# Minibinder design against a Coprothermobacter DUF501 protein

The target was a DUF501 domain-containing protein from Coprothermobacter.

Target sequence: MAQRSLDSIVEFQLDRPPRGNWWPRVFCPYGFPMVIETEPCLEDGTPFPTLFWLTCPYLKEEISRIESGPVKTNIIKEVRQDRVASAEELESESLYSEYLKRQGLNRELYIGGSRSPLTFKCIHALIAWYLVSHRGFAARLVLAGLESTYCEDKRCKLRHE

Starting minibinder: MLEKLEEMREEFLEFKKAFLEWLDEQKKNGEISYSEWISIRGGFQFFALQFLNELYEMEKKYEEENQ

Here is the predicted structure of the unmutated complex.
Amino acid sequence: MAQRSLDSIVEFQLDRPPRGNWWPRVFCPYGFPMVIETEPCLEDGTPFPTLFWLTCPYLKEEISRIESGPVKTNIIKEVRQDRVASAEELESESLYSEYLKRQGLNRELYIGGSRSPLTFKCIHALIAWYLVSHRGFAARLVLAGLESTYCEDKRCKLRHE
Amino acid sequence: MLEKLEEMREEFLEFKKAFLEWLDEQKKNGEISYSEWISIRGGFQFFALQFLNELYEMEKKYEEENQ
Repeated sequence: MAQRSLDSIVEFQLDRPPRGNWWPRVFCPYGFPMVIETEPCLEDGTPFPTLFWLTCPYLKEEISRIESGPVKTNIIKEVRQDRVASAEELESESLYSEYLKRQGLNRELYIGGSRSPLTFKCIHALIAWYLVSHRGFAARLVLAGLESTYCEDKRCKLRHE
Repeated sequence: MLEKLEEMREEFLEFKKAFLEWLDEQKKNGEISYSEWISIRGGFQFFALQFLNELYEMEKKYEEENQ
């Protein structure tokens, strides 16, 4: 019951079933998943290097606005202009790559599945990793600018009842 | 026990709202710098989610042990 119920919630949150095996890592104040972790390979052996996924509809929408607008460019500029911020971001990318290898994908890949660090390819992936690891300057900057990291209307409950 | 956990959640959420408003005012008034605001506000947003997640885990554990 609990796992099947969780499957339905995450499927609703993503508008599709998650690919591969997965489990929740972060929950919102109302008890719904916000971040799930997946295995680094699908059952057929296909690499699946994006391990952490934002599932909260509210937070996904907030990050989508940043990803599609000028704020993303400004964030990247701020990180690259500050040596301490750049070093923090590189450390975060290195730790992600090490985690990915420990989970079983023996490849040099970084956040968002990138072959190089600091591409900022996917802000959603940066946030998901930060919520699990507490690593990354760009993610901290994004979170600092949000009014809230979770919804006020318990929308995942209303949508499933 | 569940009543106490819910009280803690409610009190924390009220504190969180007040703290974020206070931080924004401190930045607006020049009492803290932009860099300080990023560090504190961004870090607090993460802490708040972790704390609320812990309350959820405690509720889940209590229900499992008493159901």

All structures and changes in binding described here were predicted by a computer model, and none was measured.

## Binder helix 2 and the target backbone

The first candidate, Q45→L/Y56→I, scored far below the starting design. In the binder's second helix, Q45 had rested against target L143 and T149 and hydrogen-bonded to the backbone of target L146, while Y56 lay against target G31. Leucine cannot make that bond, and isoleucine lacks tyrosine's flat ring. Either loss could have mattered, but the model could not place this binder reliably.

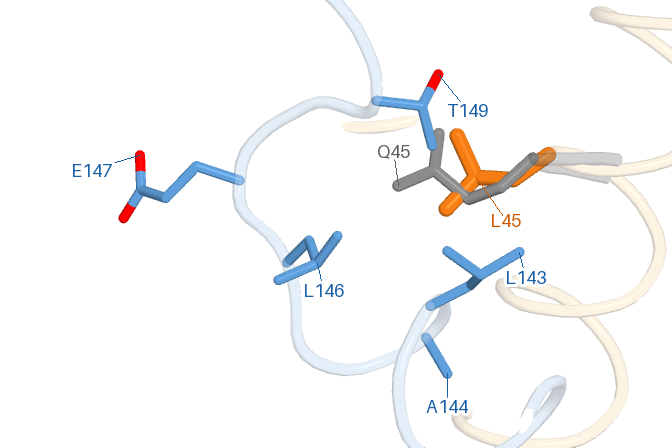
Q45→L near target L143, L146 and T149, with the old side chain gray, the new one orange and target residues blue. In every panel, a dashed line is a polar contact in that particular model; the text goes by what most predictions agree on, which may be fewer bonds.

With R41→W/N53→L, the modelled interaction became much weaker. Binder R41 had hydrogen-bonded to the backbone of target A144 and L146, where a helix gives way to a loop, and binder N53 had touched target F27. A rigid indole is probably a poor substitute for arginine's long, flexible reach, although the paired replacements and an uncertain complex left the cause open.

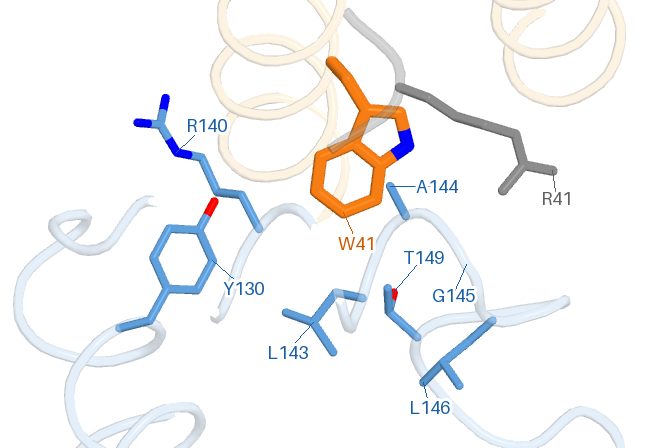
R41→W beside target A144, G145 and L146.

R41→K/F46→V was predicted to be harmless, with no real gain, so the starting design was retained. Binder K41 kept the backbone bond to target A144 but lost the one to L146. The smaller V46 still met target Y130, L131 and H134, as phenylalanine had. Binder Q45 exchanged its packing on target L143 for a bond to that residue's backbone, and binder Q50 gained a bond to target H134. Gains and losses may have balanced.

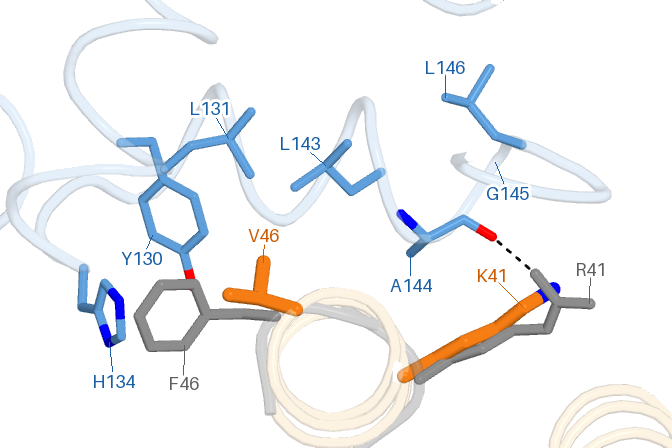
R41→K and F46→V with target Y130, L131, H134, A144 and L146.

G42→T was computed to be highly unfavorable. Binder G42 had only grazed target Y130, R140, L143 and A144, and the variant gave no dependable binding geometry. Glycine can let two helices approach closely, so a branched side chain here may have pushed them apart. A residue with little contact is not necessarily free to change.

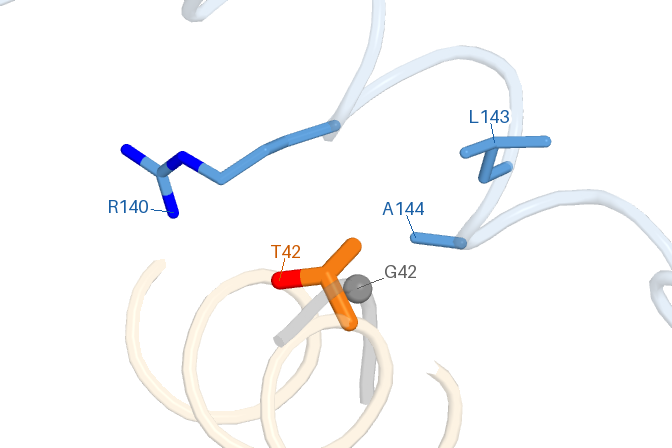
G42→T facing target R140, L143 and A144.

## Along helix 2 and across to helix 1

The modelled interaction weakened with N53→R. Like asparagine, the arginine lay against F27 in a target strand, so the contacts did not explain the decline. The longer, charged side chain found no new partner.

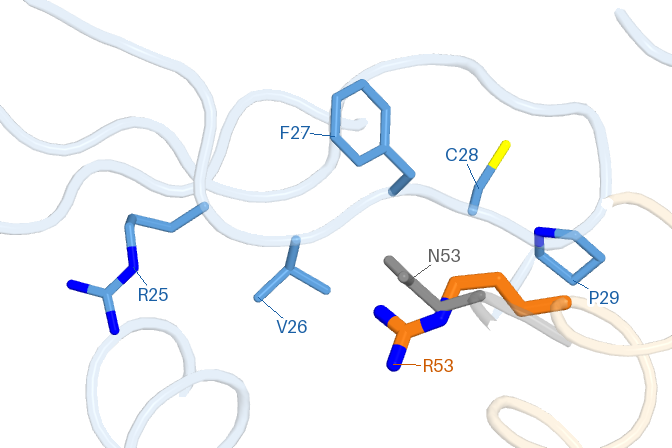
N53→R next to target F27, C28 and P29.

G42→A/L52→Q also scored below the best design so far. The new methyl group at binder position 42 pressed against target R140, and Q52 stayed on target P29, as leucine had. Binder L13 gained contact with target Y150, while binder Q45 lost its packing on target L143. Crowding at 42 would fit the threonine result, but putting a polar amide against proline's nonpolar ring could equally have been costly.

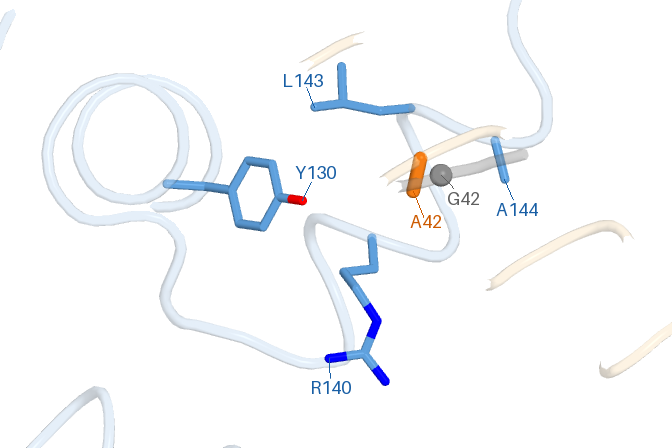
G42→A among target Y130, R140, L143 and A144.

S39→D/L49→F was predicted to be very harmful. Binder S39 had been just within reach of target R140, whereas L49 had nestled among target P29, M34 and T149. Aspartate might complement an arginine, but it is a poor helix former, and phenylalanine may have been too bulky for leucine's site. With no trustworthy complex, these possibilities could not be separated.

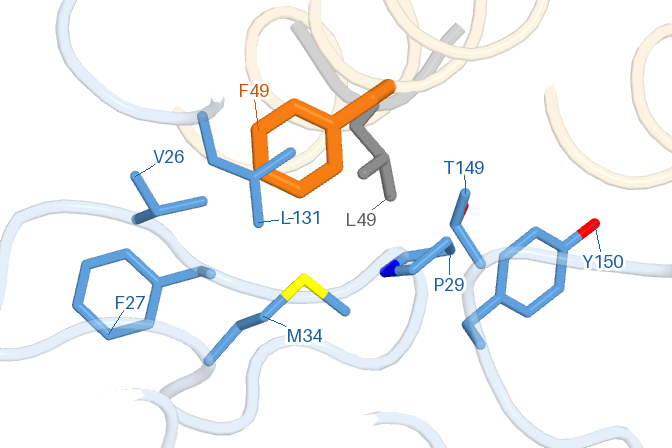
L49→F amid target P29, M34, T149 and Y150.

L20→I, in the binder's first helix, made the modelled interaction far weaker and left the binding arrangement uncertain. L20 had only brushed target E147, so its contacts offered little explanation. Isoleucine branches closer to the backbone and may have disturbed the packing of the binder's own helices.

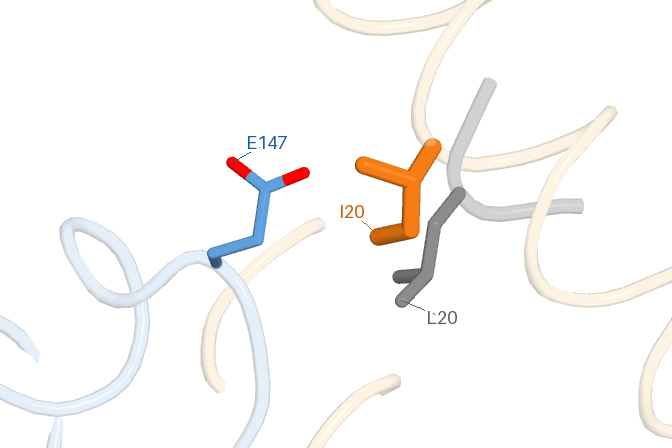
L20→I near target E147.

F46→R/L49→K scored well below the best design so far, again without a reliable placement. Binder F46 had covered target Y130, L131 and H134, and L49 had occupied the neighboring site by target P29 and M34. These surfaces are largely nonpolar, and burying positive charges against them would probably cost hydration with little in return.

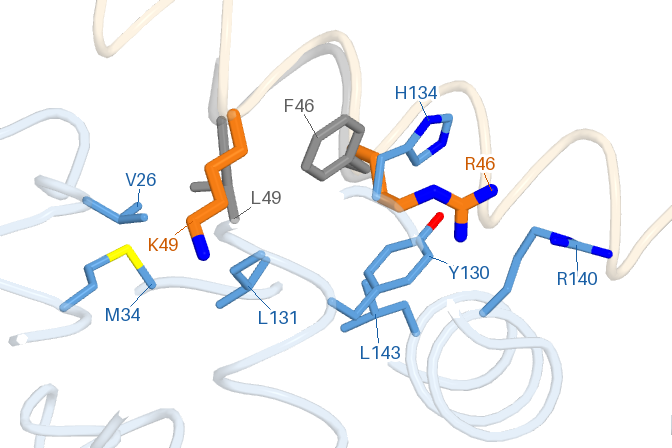
F46→R and L49→K, overlaid on the earlier design's pose, with target M34, Y130, L131 and H134.

## The start of helix 2, near target E78 and L141

Y34→H made the modelled interaction much stronger and was carried forward. Binder Y34 had hydrogen-bonded to E78 in a target helix, and histidine kept that bond while also packing against the glutamate. The shorter ring may have allowed a snugger fit. Histidine can also carry a positive charge beside an acid, though its charge here was unknown.

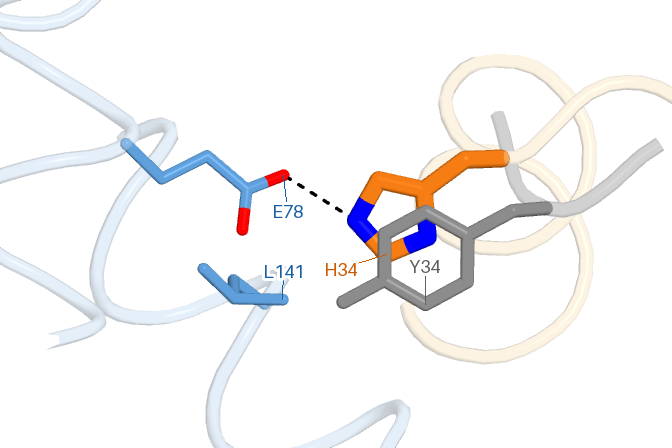
Y34→H beside target E78 and L141.

On this H34 design, I38→D/Y56→I was computed to be strongly unfavorable. Binder I38 had sat against target F137, R140 and L141. Aspartate kept only L141 and brought a negative charge close to target E78, and binder H34 lost its bond to E78. At the other end, binder I56 touched target P29 in place of Y30 and G31, binder L49 left target Y150, and binder N53 moved its backbone bond from target C28 to F27. Charge repulsion was a plausible cause, but both ends of the interface had changed.

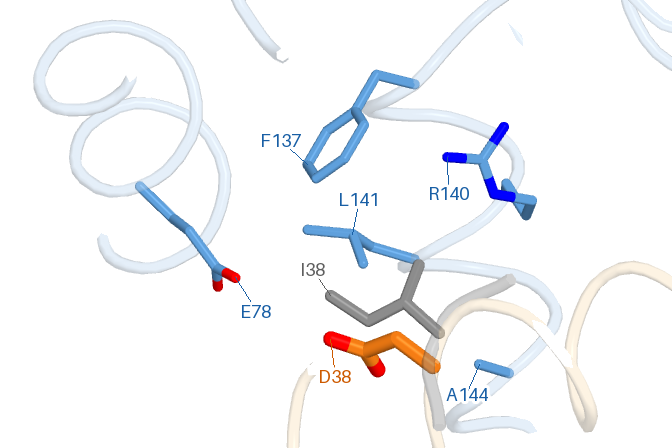
I38→D with target E78, F137, R140 and L141.

S39→Q/R41→M scored below the best design so far. Binder Q39, like serine, scarcely reached target R140. Binder M41 still lay on target A144, but the backbone bonds to A144 and L146 were gone. Methionine has length without a hydrogen-bond donor, making position 41 the likelier source of the decline.

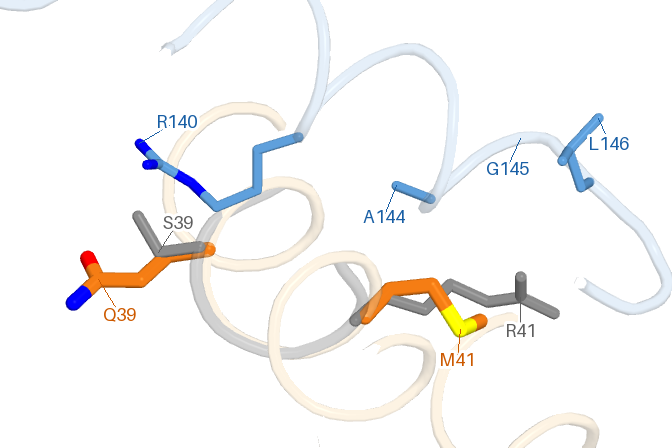
S39→Q and R41→M near target R140, A144 and L146.

I38→W was predicted to be very harmful, and no convincing complex emerged. Tryptophan is also hydrophobic, but it was probably too large for the space isoleucine had filled between target F137, R140 and L141.

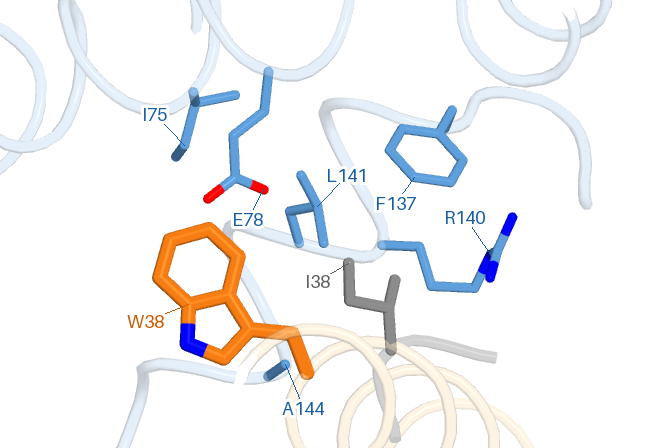
I38→W against target F137, R140 and L141.

## The target's helix end at A144

The modelled interaction became much weaker with R41→V. Binder V41 kept contact with target A144 but made neither of arginine's backbone bonds, and binder Q45 lost its packing on target L143. As a lone replacement, this pointed to the value of arginine itself. Helix ends expose carbonyl oxygens, which suit a positively charged donor.

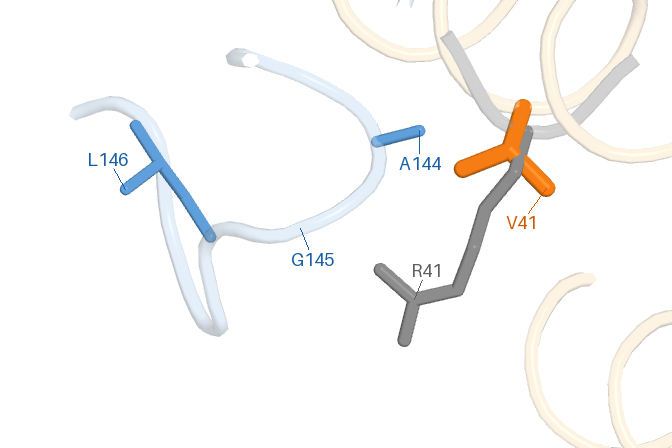
R41→V by target A144, G145 and L146.

R41→S likewise scored far below the best design so far. Serine touched target A144 and can donate a hydrogen bond, but it was apparently too short to replace arginine's bonds. Binder N53 also lost its bond to the target C28 backbone. New contacts formed between binder R9 and the target P29 backbone, binder L13 and target Y150, and binder W37 and target G145, yet they did not compensate.

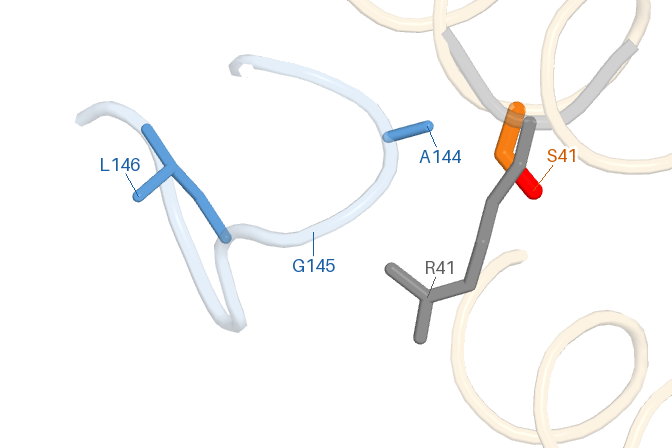
R41→S by target A144, G145 and L146.

H34→R/Q45→S was computed to be highly unfavorable, with the binder's position left in doubt. Arginine could in principle pair with target E78, but might not reproduce binder H34's close fit. Serine probably could not reach the target L146 backbone as binder Q45 had. Neither replacement was tested alone.

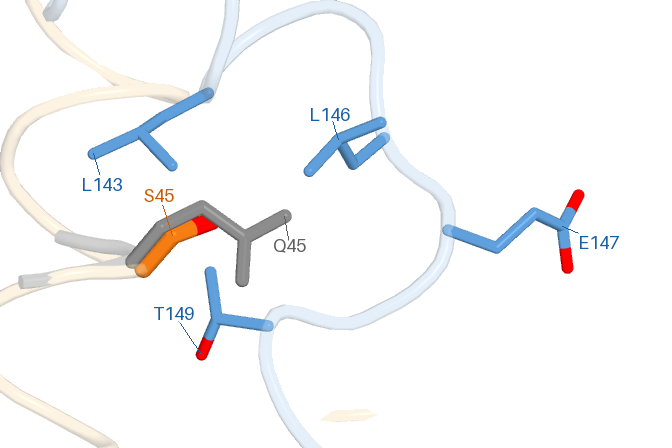
Q45→S near target L143, L146 and T149.

## The face around target H134 and R140

S39→N/F46→V was predicted to be helpful, and both replacements joined H34 in the best design so far. Binder N39 formed a hydrogen bond to target R140, which serine had hardly touched. Binder V46 kept target Y130 and H134 but gave up L131, and binder Q45 no longer packed on target L143. Valine had also appeared in the earlier neutral pair, suggesting that an aromatic ring was unnecessary at 46, but the gain could not be assigned to either replacement.

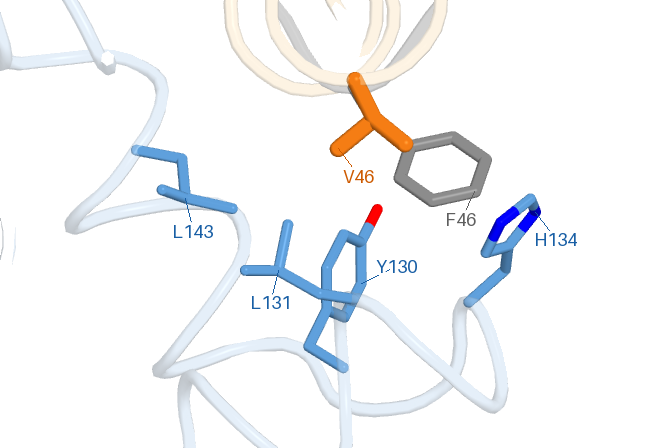
F46→V facing target Y130, L131 and H134.

N39→E left the modelled interaction about the same, and asparagine was kept. Despite its opposite charge, binder E39 made only marginal contact with target R140, and the hydrogen bond disappeared. That bond therefore seemed dispensable, which cautioned against crediting it with the previous gain.

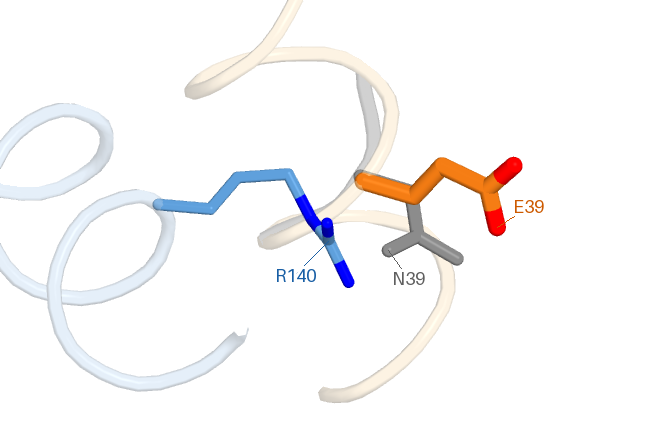
N39→E beside target R140.

## The resulting interface

The best design overall carried Y34→H/S39→N/F46→V. It scored far above the starting design, and its interface was predicted with confidence.

Final minibinder: MLEKLEEMREEFLEFKKAFLEWLDEQKKNGEISHSEWINIRGGFQVFALQFLNELYEMEKKYEEENQ

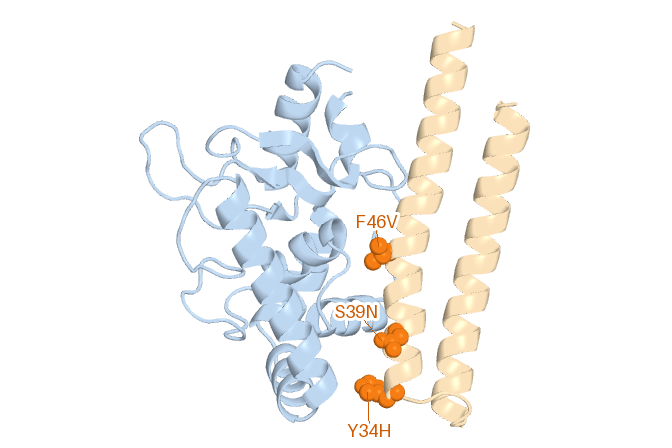
The final complex, with the target pale blue, the binder pale orange and side chains that differ from the start as orange spheres.

The predictions favored a binder whose second helix combined polar anchors with moderately sized nonpolar side chains. Histidine at binder position 34, against target E78, gave the clearest single gain. Position 41 appeared to need a long, positively charged donor for the target backbone at A144 and L146: arginine served, and lysine was tolerated alongside V46. Binder Q45 bonded to the backbone of target L143 and L146, and both candidates that replaced it fared badly, though each carried another change.

The favored nonpolar contacts were binder I38 on target F137 and L141, V46 on target Y130 and H134, and L49 on target P29 and M34. Binder L52, N53 and Y56 continued the interface along target residues 27–31, while binder Q50 bonded to target H134. Position 39 accepted either asparagine or glutamate.

The predictions argued against growing binder G42, shortening R41, or introducing tryptophan at 38, arginine at 53 or isoleucine at 20. With less certainty, because the replacements came in pairs, they also disfavored an acid at 38 near target E78, added bulk at 49, and positive charges at 46 and 49.